# An antibody Fv against the Pseudomonas antiactivator QslA

Target, a LasR-specific antiactivator QslA domain-containing protein from Pseudomonas: MRKDHLCSIPPADGHPGLELVWLEDCQPALDQGIACAECWLDRRNGYLWTAFILGREEQPSGHRQTAFDVGFLTRLQQRLMAIDR

Starting Fv: VH: DVQLQESGPSLVKPSQTLSLTCSVTGDSITSTVQSWIRKFPGNRLEYMGYVFPNGATDYNPSLKSRISITRDTSKNQYYLDLNSVTTEDTATYYCANPVFLYWGQGTLVTVSA VL: DIVLTQSPATLSVTPGNSVSLSCRASQSISNFLHWYQQKSHESPRLLIKYTSTLESGIPSRFRGRGRGTRFRLSINSVETEDFGMYFCQQAVNEHRTFGGGTKLEIK

Predicted structure:
Amino acid sequence: MRKDHLCSIPPADGHPGLELVWLEDCQPALDQGIACAECWLDRRNGYLWTAFILGREEQPSGHRQTAFDVGFLTRLQQRLMAIDR
Amino acid sequence: DVQLQESGPSLVKPSQTLSLTCSVTGDSITSTVQSWIRKFPGNRLEYMGYVFPNGATDYNPSLKSRISITRDTSKNQYYLDLNSVTTEDTATYYCANPVFLYWGQGTLVTVSA
Amino acid sequence: DIVLTQSPATLSVTPGNSVSLSCRASQSISNFLHWYQQKSHESPRLLIKYTSTLESGIPSRFRGRGRGTRFRLSINSVETEDFGMYFCQQAVNEHRTFGGGTKLEIK
Repeated sequence: MRKDHLCSIPPADGHPGLELVWLEDCQPALDQGIACAECWLDRRNGYLWTAFILGREEQPSGHRQTAFDVGFLTRLQQRLMAIDR
Repeated sequence: DVQLQESGPSLVKPSQTLSLTCSVTGDSITSTVQSWIRKFPGNRLEYMGYVFPNGATDYNPSLKSRISITRDTSKNQYYLDLNSVTTEDTATYYCANPVFLYWGQGTLVTVSA
Repeated sequence: DIVLTQSPATLSVTPGNSVSLSCRASQSISNFLHWYQQKSHESPRLLIKYTSTLESGIPSRFRGRGRGTRFRLSINSVETEDFGMYFCQQAVNEHRTFGGGTKLEIK
């Protein structure tokens, strides 16, 4: 049995974080997804979808691209939930 | 196992259109972002533009009025057209995917009368 | 546009010694900085993504560090195959810009 890898997304803006178990170490790709979402949110120029596609294609295919997607989308959700108040 | 190869003329006259082809093997051009980059004499690198899996394009603003990136998915090829060239467009042209991971060997295009 | 300034333009080194190459951004790019190597008659090769992550197959003698506007590429114990051009590239947005390069040559 391969060693399971625990990965985490920290809470943000008062919204809960997330813990995930992967079959390989996806924490770096997950962190990069969070960072890309934060970068787009901070600059707010250019289209979100181009930032997303370019960022995910810089990850190795497979589980790490999925981890990037999860990090990116989860951080966006956390920040969006904070805005609508 | 992904290979890219540029092809096209090595000499183009000013005011004409520079047209290049990138032939891709080992992966489908519809599954990743395809790009064109050039290297000027003096080693300056400049991205020119992307074509995304859905066919949308994104061009360097400095080239936006002159550049067109298109593709033929049945041939697994994508193309660069750069209109109204000047001697300042003399450069080695590269195709690359995904996002600058695999690069073609490059083709020198000289613009002169 | 985000301007990347690489220094020095040329760096002469005897194999076995260590070197450090500099890349400075005109505005903060967080950790969104990649490093490429281009040897004579070859295409650029990606060495490091996101400041410090080595690409698969890149020797551990290469190391990247930095944040914000100041970045460095270090090569411990330079080998003869390391000579060539080195470029930094910002990846903070789709308008990817490159530094002017540093030529690493034998002393």

The site was a largely helical surface of the target. In the starting design, VH covered a hydrophobic patch of Trp49, Thr50, Ile53 and Leu54 and reached the acidic Glu57. VL met the neighbouring Glu58 and a helix carrying Gln32, Ala35, Cys36, Cys39 and Arg43.

All structures and changes in binding described here were computed, and none was measured. Numbering is sequential along each chain. Antibody residues carry the label VH or VL, and unlabelled residues belong to the target.

## The helical face

The first variant was VH P98G + VL V92N. VH Pro98, in CDR-H3, had rested on Glu57, and VL Val92, in CDR-L3, on Cys39 and Arg43. Computed binding fell sharply, and the model could not place the antibody reliably. Glycine may have loosened the loop while offering no side chain in return, or asparagine may have been too polar for the surface at Cys39. Both swaps were dropped.

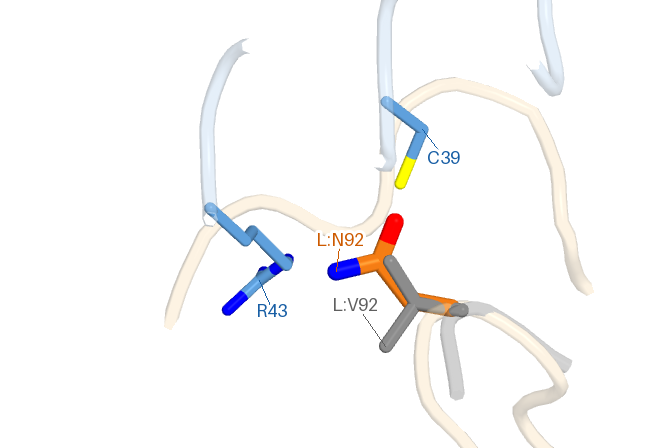
VL V92N near Cys39 and Arg43, overlaid on the earlier design's pose, with the old side chain gray, the new one orange and the target's residues blue. Dashes in these pictures mark polar contacts in a single prediction; the text counts only contacts that most of the models share.

Next came VH T32G + VL N31T. VH Thr32 of CDR-H1 had lain against Glu57, while VL Asn31 of CDR-L1 only grazed Gln32. Predicted affinity was essentially unchanged, so the starting design stayed. The glycine barely reached Glu57 and the new threonine had no lasting contact, suggesting that neither original side chain contributed much here.

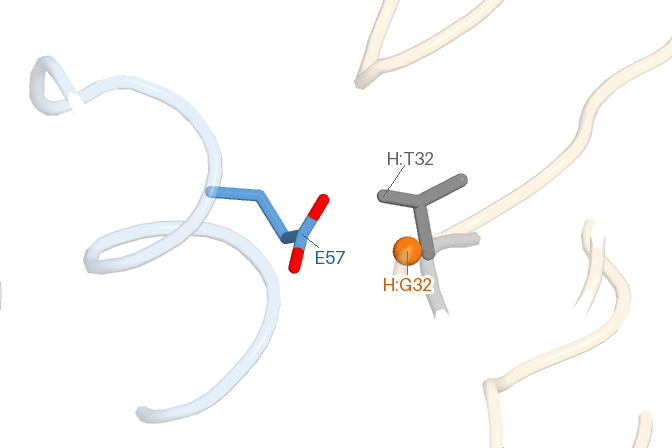
VH T32G beside Glu57.

VH P53R + VL R96K changed a CDR-H2 proline that brushed Glu57 and a CDR-L3 arginine that formed a salt bridge with Glu58. The variant ranked far worse and was discarded. No dependable pose emerged. Lysine keeps the charge of arginine but has less reach and fewer hydrogen-bond donors, so it may have failed to hold Glu58. A long, charged side chain at VH 53 may also have fitted poorly.

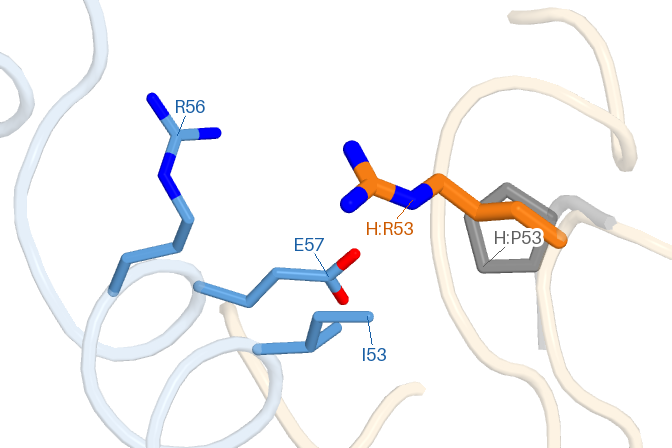
VH P53R overlaid on the earlier design's pose, with Ile53, Arg56 and Glu57.

VH Y50F + F52W altered the aromatic residues of CDR-H2. VH Tyr50 had sat on Leu54, and VH Phe52 had spanned Trp49, Thr50, Ile53 and Leu54. By the model, this variant was much less likely to bind, and it was set aside. Its position on the target was uncertain. Tryptophan may have been too large for the patch, although the loss of the tyrosine hydroxyl could also have mattered.

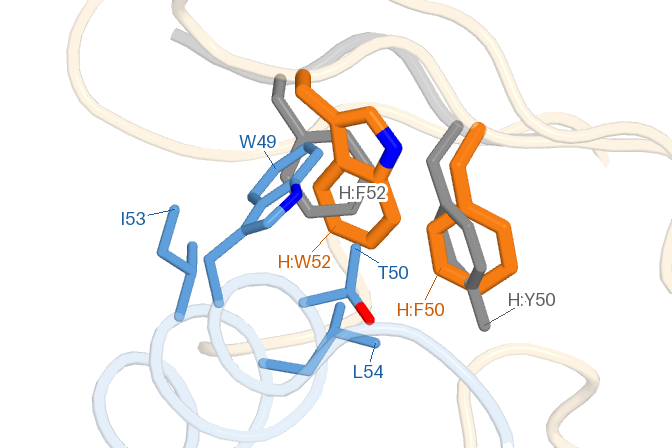
VH F52W and Y50F overlaid on the earlier design's pose, with Trp49, Thr50, Ile53 and Leu54.

In VH V33T + VL Y50L, the CDR-H1 valine had touched Leu54 and Glu57, with a backbone hydrogen bond to the latter. The CDR-L2 tyrosine had lain against Gln32 and Glu58 and hydrogen-bonded to Glu58. Predicted affinity dropped steeply, leaving the starting design in place. There was no trustworthy complex to inspect. Threonine would bring a hydroxyl near the nonpolar Leu54, and leucine would remove both a ring and a hydrogen bond, so either could have been responsible.

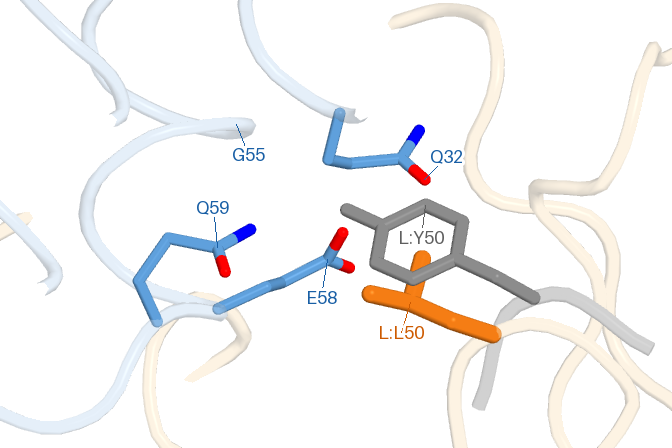
VL Y50L overlaid on the earlier design's pose, with Gln32, Gly55, Glu58 and Gln59.

## Around Glu57 and Glu58

VH P98K + L101Q lay wholly in CDR-H3, where VH Pro98 had contacted Glu57 and VH Leu101 had no steady partner. Computed binding went up, and this became the best design so far. VH Lys98 lightly touched Glu57, Gln59 and Ser61, while VH Gln101 stayed clear of the target. VH Val33 lost its contact with Leu54, and VH Val99 its contact with Glu58. A positive charge near the glutamates may have helped, but the contacts did not explain the gain. Proline itself was evidently dispensable at VH 98.

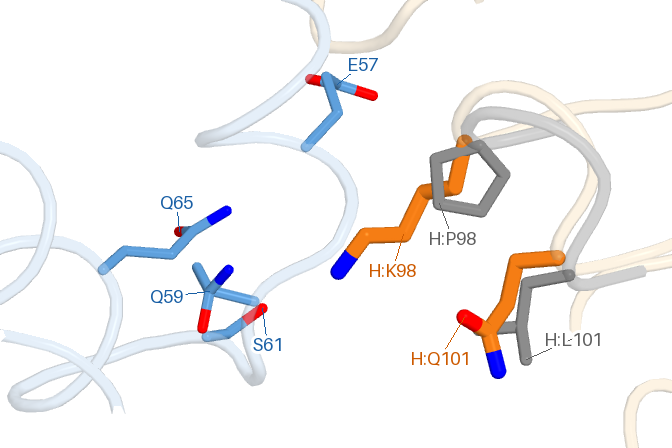
VH P98K and L101Q, with Glu57, Gln59, Ser61 and Gln65.

On that background, VH Y50H + VL R96K replaced the tyrosine on Leu54 and the arginine paired with Glu58. The result was expected to be a weaker binder and was not kept. VH His50 still met Leu54, but VL Lys96 made no salt bridge and merely brushed Leu54. A hydrogen bond from VL Asn31 to Gln32 also disappeared. Both variants containing VL R96K had now lost ground, which suggested that Glu58 needed arginine, though the swap was never tested alone.

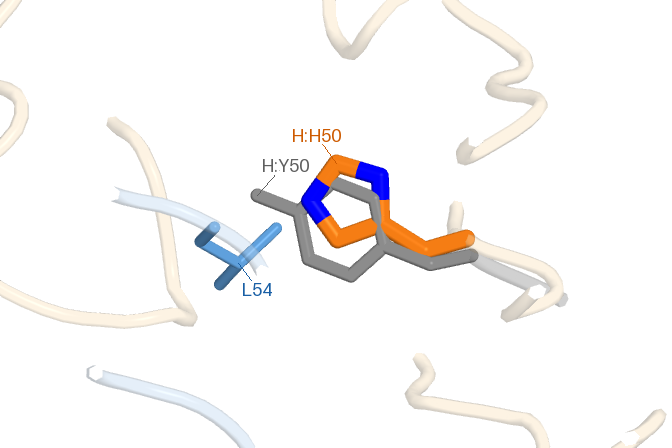
VH Y50H beside Leu54.

VH T32K + VL F32L changed both CDR1 loops. By now VH Thr32 only skimmed Glu57, whereas VL Phe32 covered Ala35, Cys36 and Cys39. Predicted affinity increased, and both swaps were carried forward. VL Leu32 kept the cysteines but left Ala35, and VH Lys32 barely met Glu57. Elsewhere, VH Val33 regained Leu54, VH Lys98 settled against Glu57 and hydrogen-bonded to its backbone, and VH Phe52 lost Thr50. The smaller leucine may have let the Fv seat differently, but the pairing prevented either swap from taking the credit.

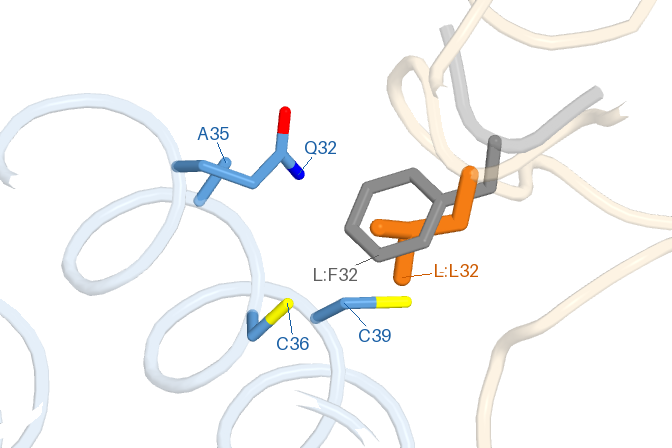
VL F32L with Gln32, Ala35, Cys36 and Cys39.

## Arg43 and the Asn45 loop

The next variant was VH A56L + VL N93D. VH Ala56 of CDR-H2 no longer touched the target consistently, and VL Asn93 of CDR-L3 hydrogen-bonded to the backbone of Asn45. It ranked about level with the best design so far and was not adopted. VL Asp93 formed a salt bridge with Arg43, while VH Leu56 found no partner. The new charge pair may only have compensated for the hydrogen bond it replaced, or the leucine may have offset a benefit.

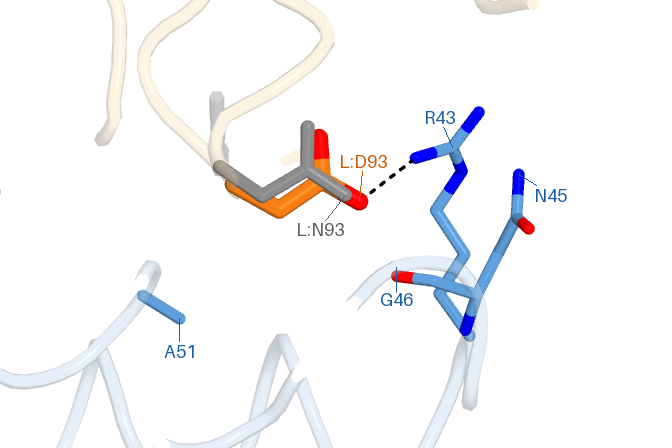
VL N93D with Arg43, Asn45, Gly46 and Ala51.

VL Q27N + N93D combined the same aspartate with a shorter CDR-L1 side chain. VL Gln27 had hydrogen-bonded to Arg43, and VL Asn93 to the Asn45 backbone. This variant ranked better and became the best design so far. VL Asn27 scarcely reached Arg43, while VL Asp93 formed the salt bridge and also lay against Asn45 and hydrogen-bonded to it. VH Phe52 recovered Thr50. Shortening VL 27 may have freed Arg43 to pair more favorably with the aspartate, so the benefit could have depended on the combination.

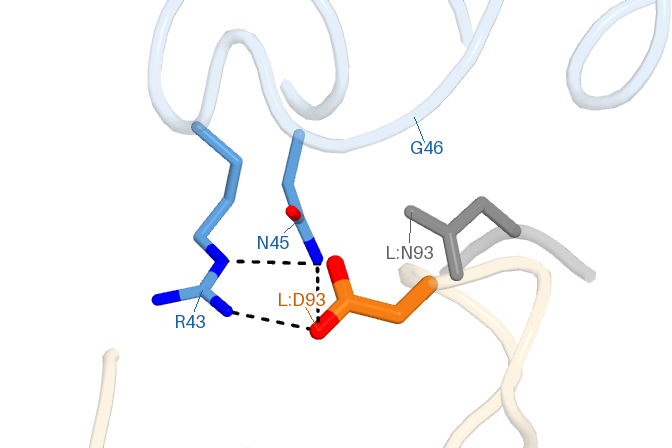
VL N93D with Arg43, Asn45 and Gly46.

## CDR-H1 and the Glu57 edge

VH K32T + VL S28Y restored the original threonine in place of a lysine that now rested on Glu57, and enlarged a CDR-L1 serine with no stable contact. Computed binding hardly moved, and neither swap was retained. VH Thr32 grazed Glu57, VL Tyr28 made no steady contact, and VH Lys98 lost its hydrogen bonds to the backbones of Glu57 and Gln59. Neither those bonds nor the lysine at VH 32 appeared essential.

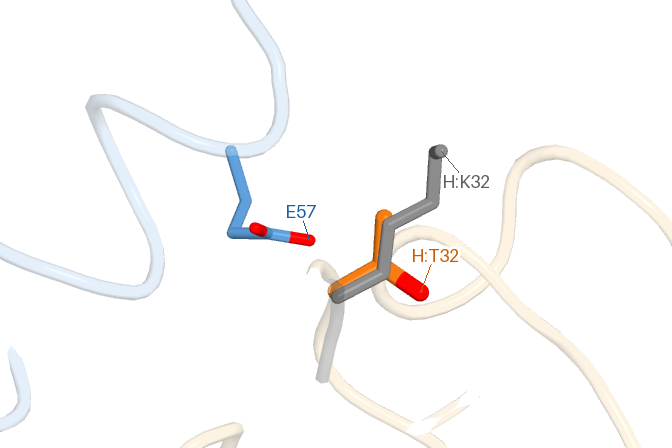
VH K32T beside Glu57.

VH S31H + K32E reversed the charge at VH 32. VH Ser31 had brushed Glu57, and VH Lys32 had packed against it. The model found this variant about as likely to bind, so the best design so far stood. Both new residues touched Glu57 only lightly, and VL Tyr50 gained a hydrogen bond to Glu58. Tolerance of an acid so near a glutamate argued against an important charge interaction at VH 32.

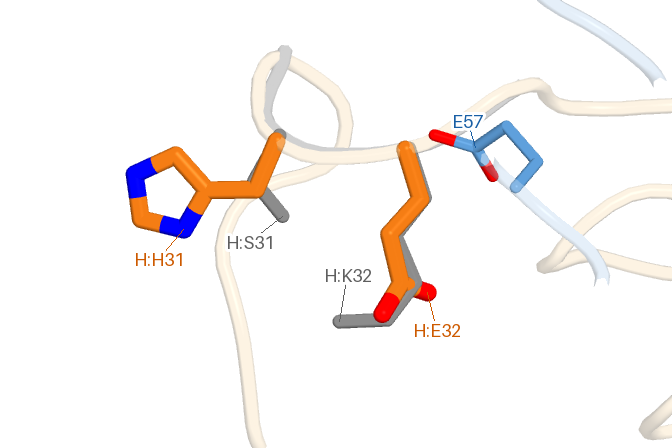
VH K32E and S31H beside Glu57.

## The nonpolar patches and their margins

VH F52Y + VL L32F added a hydroxyl to the ring over Trp49, Thr50, Ile53 and Leu54, and restored phenylalanine in place of the leucine on Ala35, Cys36 and Cys39. Predicted affinity decreased, and the variant was dropped. Both new rings kept those same partners. VH Ala56 gained Trp49 and VL Tyr50 traded a hydrogen bond to Gln59 for one to Glu58, while VL Ile2 lost Arg43 and VL Asp93 no longer lay against Asn45. A hydroxyl may have suited the hydrophobic patch poorly, or the larger VL residue may have shifted the chain. The latter reading agreed with the earlier gain that included VL F32L.

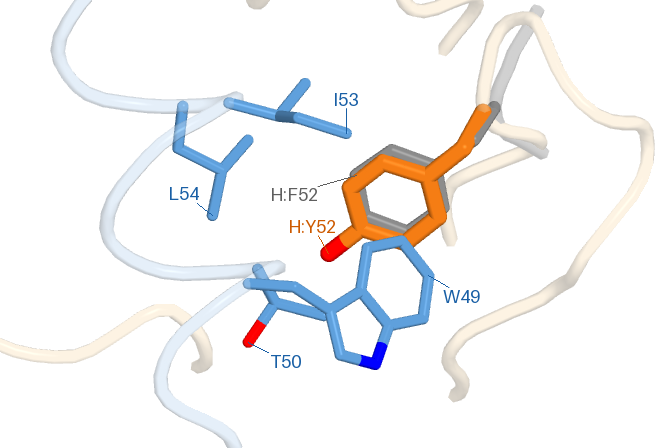
VH F52Y with Trp49, Thr50, Ile53 and Leu54.

VL S30A + K49L removed two polar side chains. VL Ser30 of CDR-L1 had skimmed Ala35 and Cys39, and the framework residue VL Lys49 had hydrogen-bonded to the Glu58 backbone. Computed binding stayed about the same, and the swaps were not kept. VL Ala30 just reached Cys39 and VL Leu49 just reached Glu58, so the lost hydrogen bond had probably been worth little.

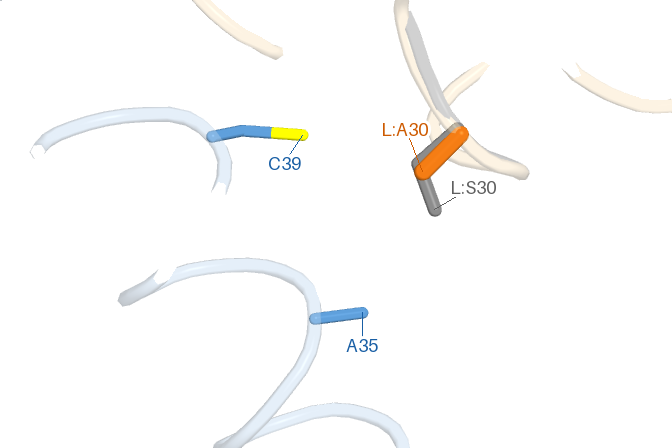
VL S30A with Ala35 and Cys39.

VH P53V + D58N changed two CDR-H2 residues that had no persistent contact with the target. The ranking was effectively unchanged, and the best design so far remained. Neither replacement engaged the target. Since valine was tolerated at VH 53, loss of the proline alone probably did not explain the earlier result with VH P53R + VL R96K.

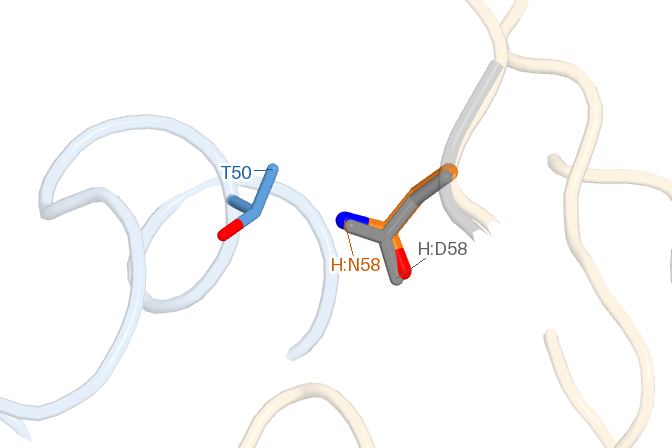
VH D58N near Thr50.

## The resulting interface

The best design overall carried VH T32K + P98K + L101Q and VL Q27N + F32L + N93D. It ranked far better than the starting design, and its predicted interface was moderately confident.

Final Fv: VH: DVQLQESGPSLVKPSQTLSLTCSVTGDSITSKVQSWIRKFPGNRLEYMGYVFPNGATDYNPSLKSRISITRDTSKNQYYLDLNSVTTEDTATYYCANKVFQYWGQGTLVTVSA VL: DIVLTQSPATLSVTPGNSVSLSCRASNSISNLLHWYQQKSHESPRLLIKYTSTLESGIPSRFRGRGRGTRFRLSINSVETEDFGMYFCQQAVDEHRTFGGGTKLEIK

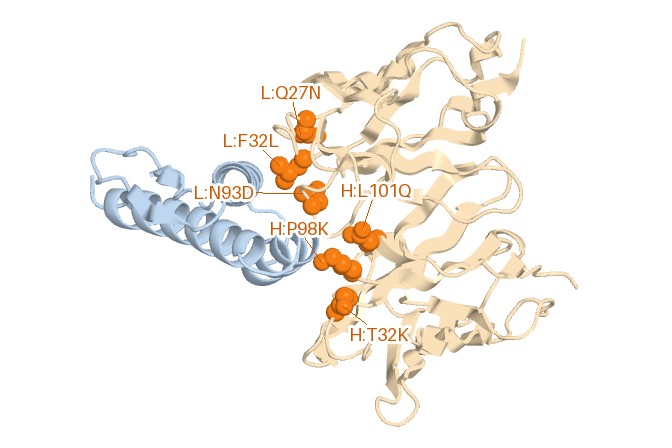
The whole final complex, with the target pale blue, the binder pale orange and the side chains that differ from the start as orange spheres.

Because every variant paired two swaps, the preferences at single positions remained inferences. The predictions favored nonpolar cover for the patch around Leu54, supplied by VH Phe52, Tyr50, Val33 and Val99. On Cys36 and Cys39 they favored modest aliphatic side chains, with VL Leu32 on both and VL Val92 on Cys39.

Around these patches, the predictions favored well-placed polar partners: VL Arg96 and His34 for Glu58, VH Lys98 by Glu57 and Gln59, and VL Tyr50 by Gln32 and Gln59. Arg43 and Asn45 were best met by VL Asp93, accompanied by the shorter Asn at VL 27. VH 31 and 32 and VL 28, 30 and 49 tolerated the changes tried.

The changes to avoid, by the model, were those that recurred in poorer variants or disturbed this core: lysine for VL Arg96, a larger or more polar ring at VH 52, replacement of either chain's Tyr50, polar residues for VH Val33 or VL Val92, glycine at VH 98 and arginine at VH 53.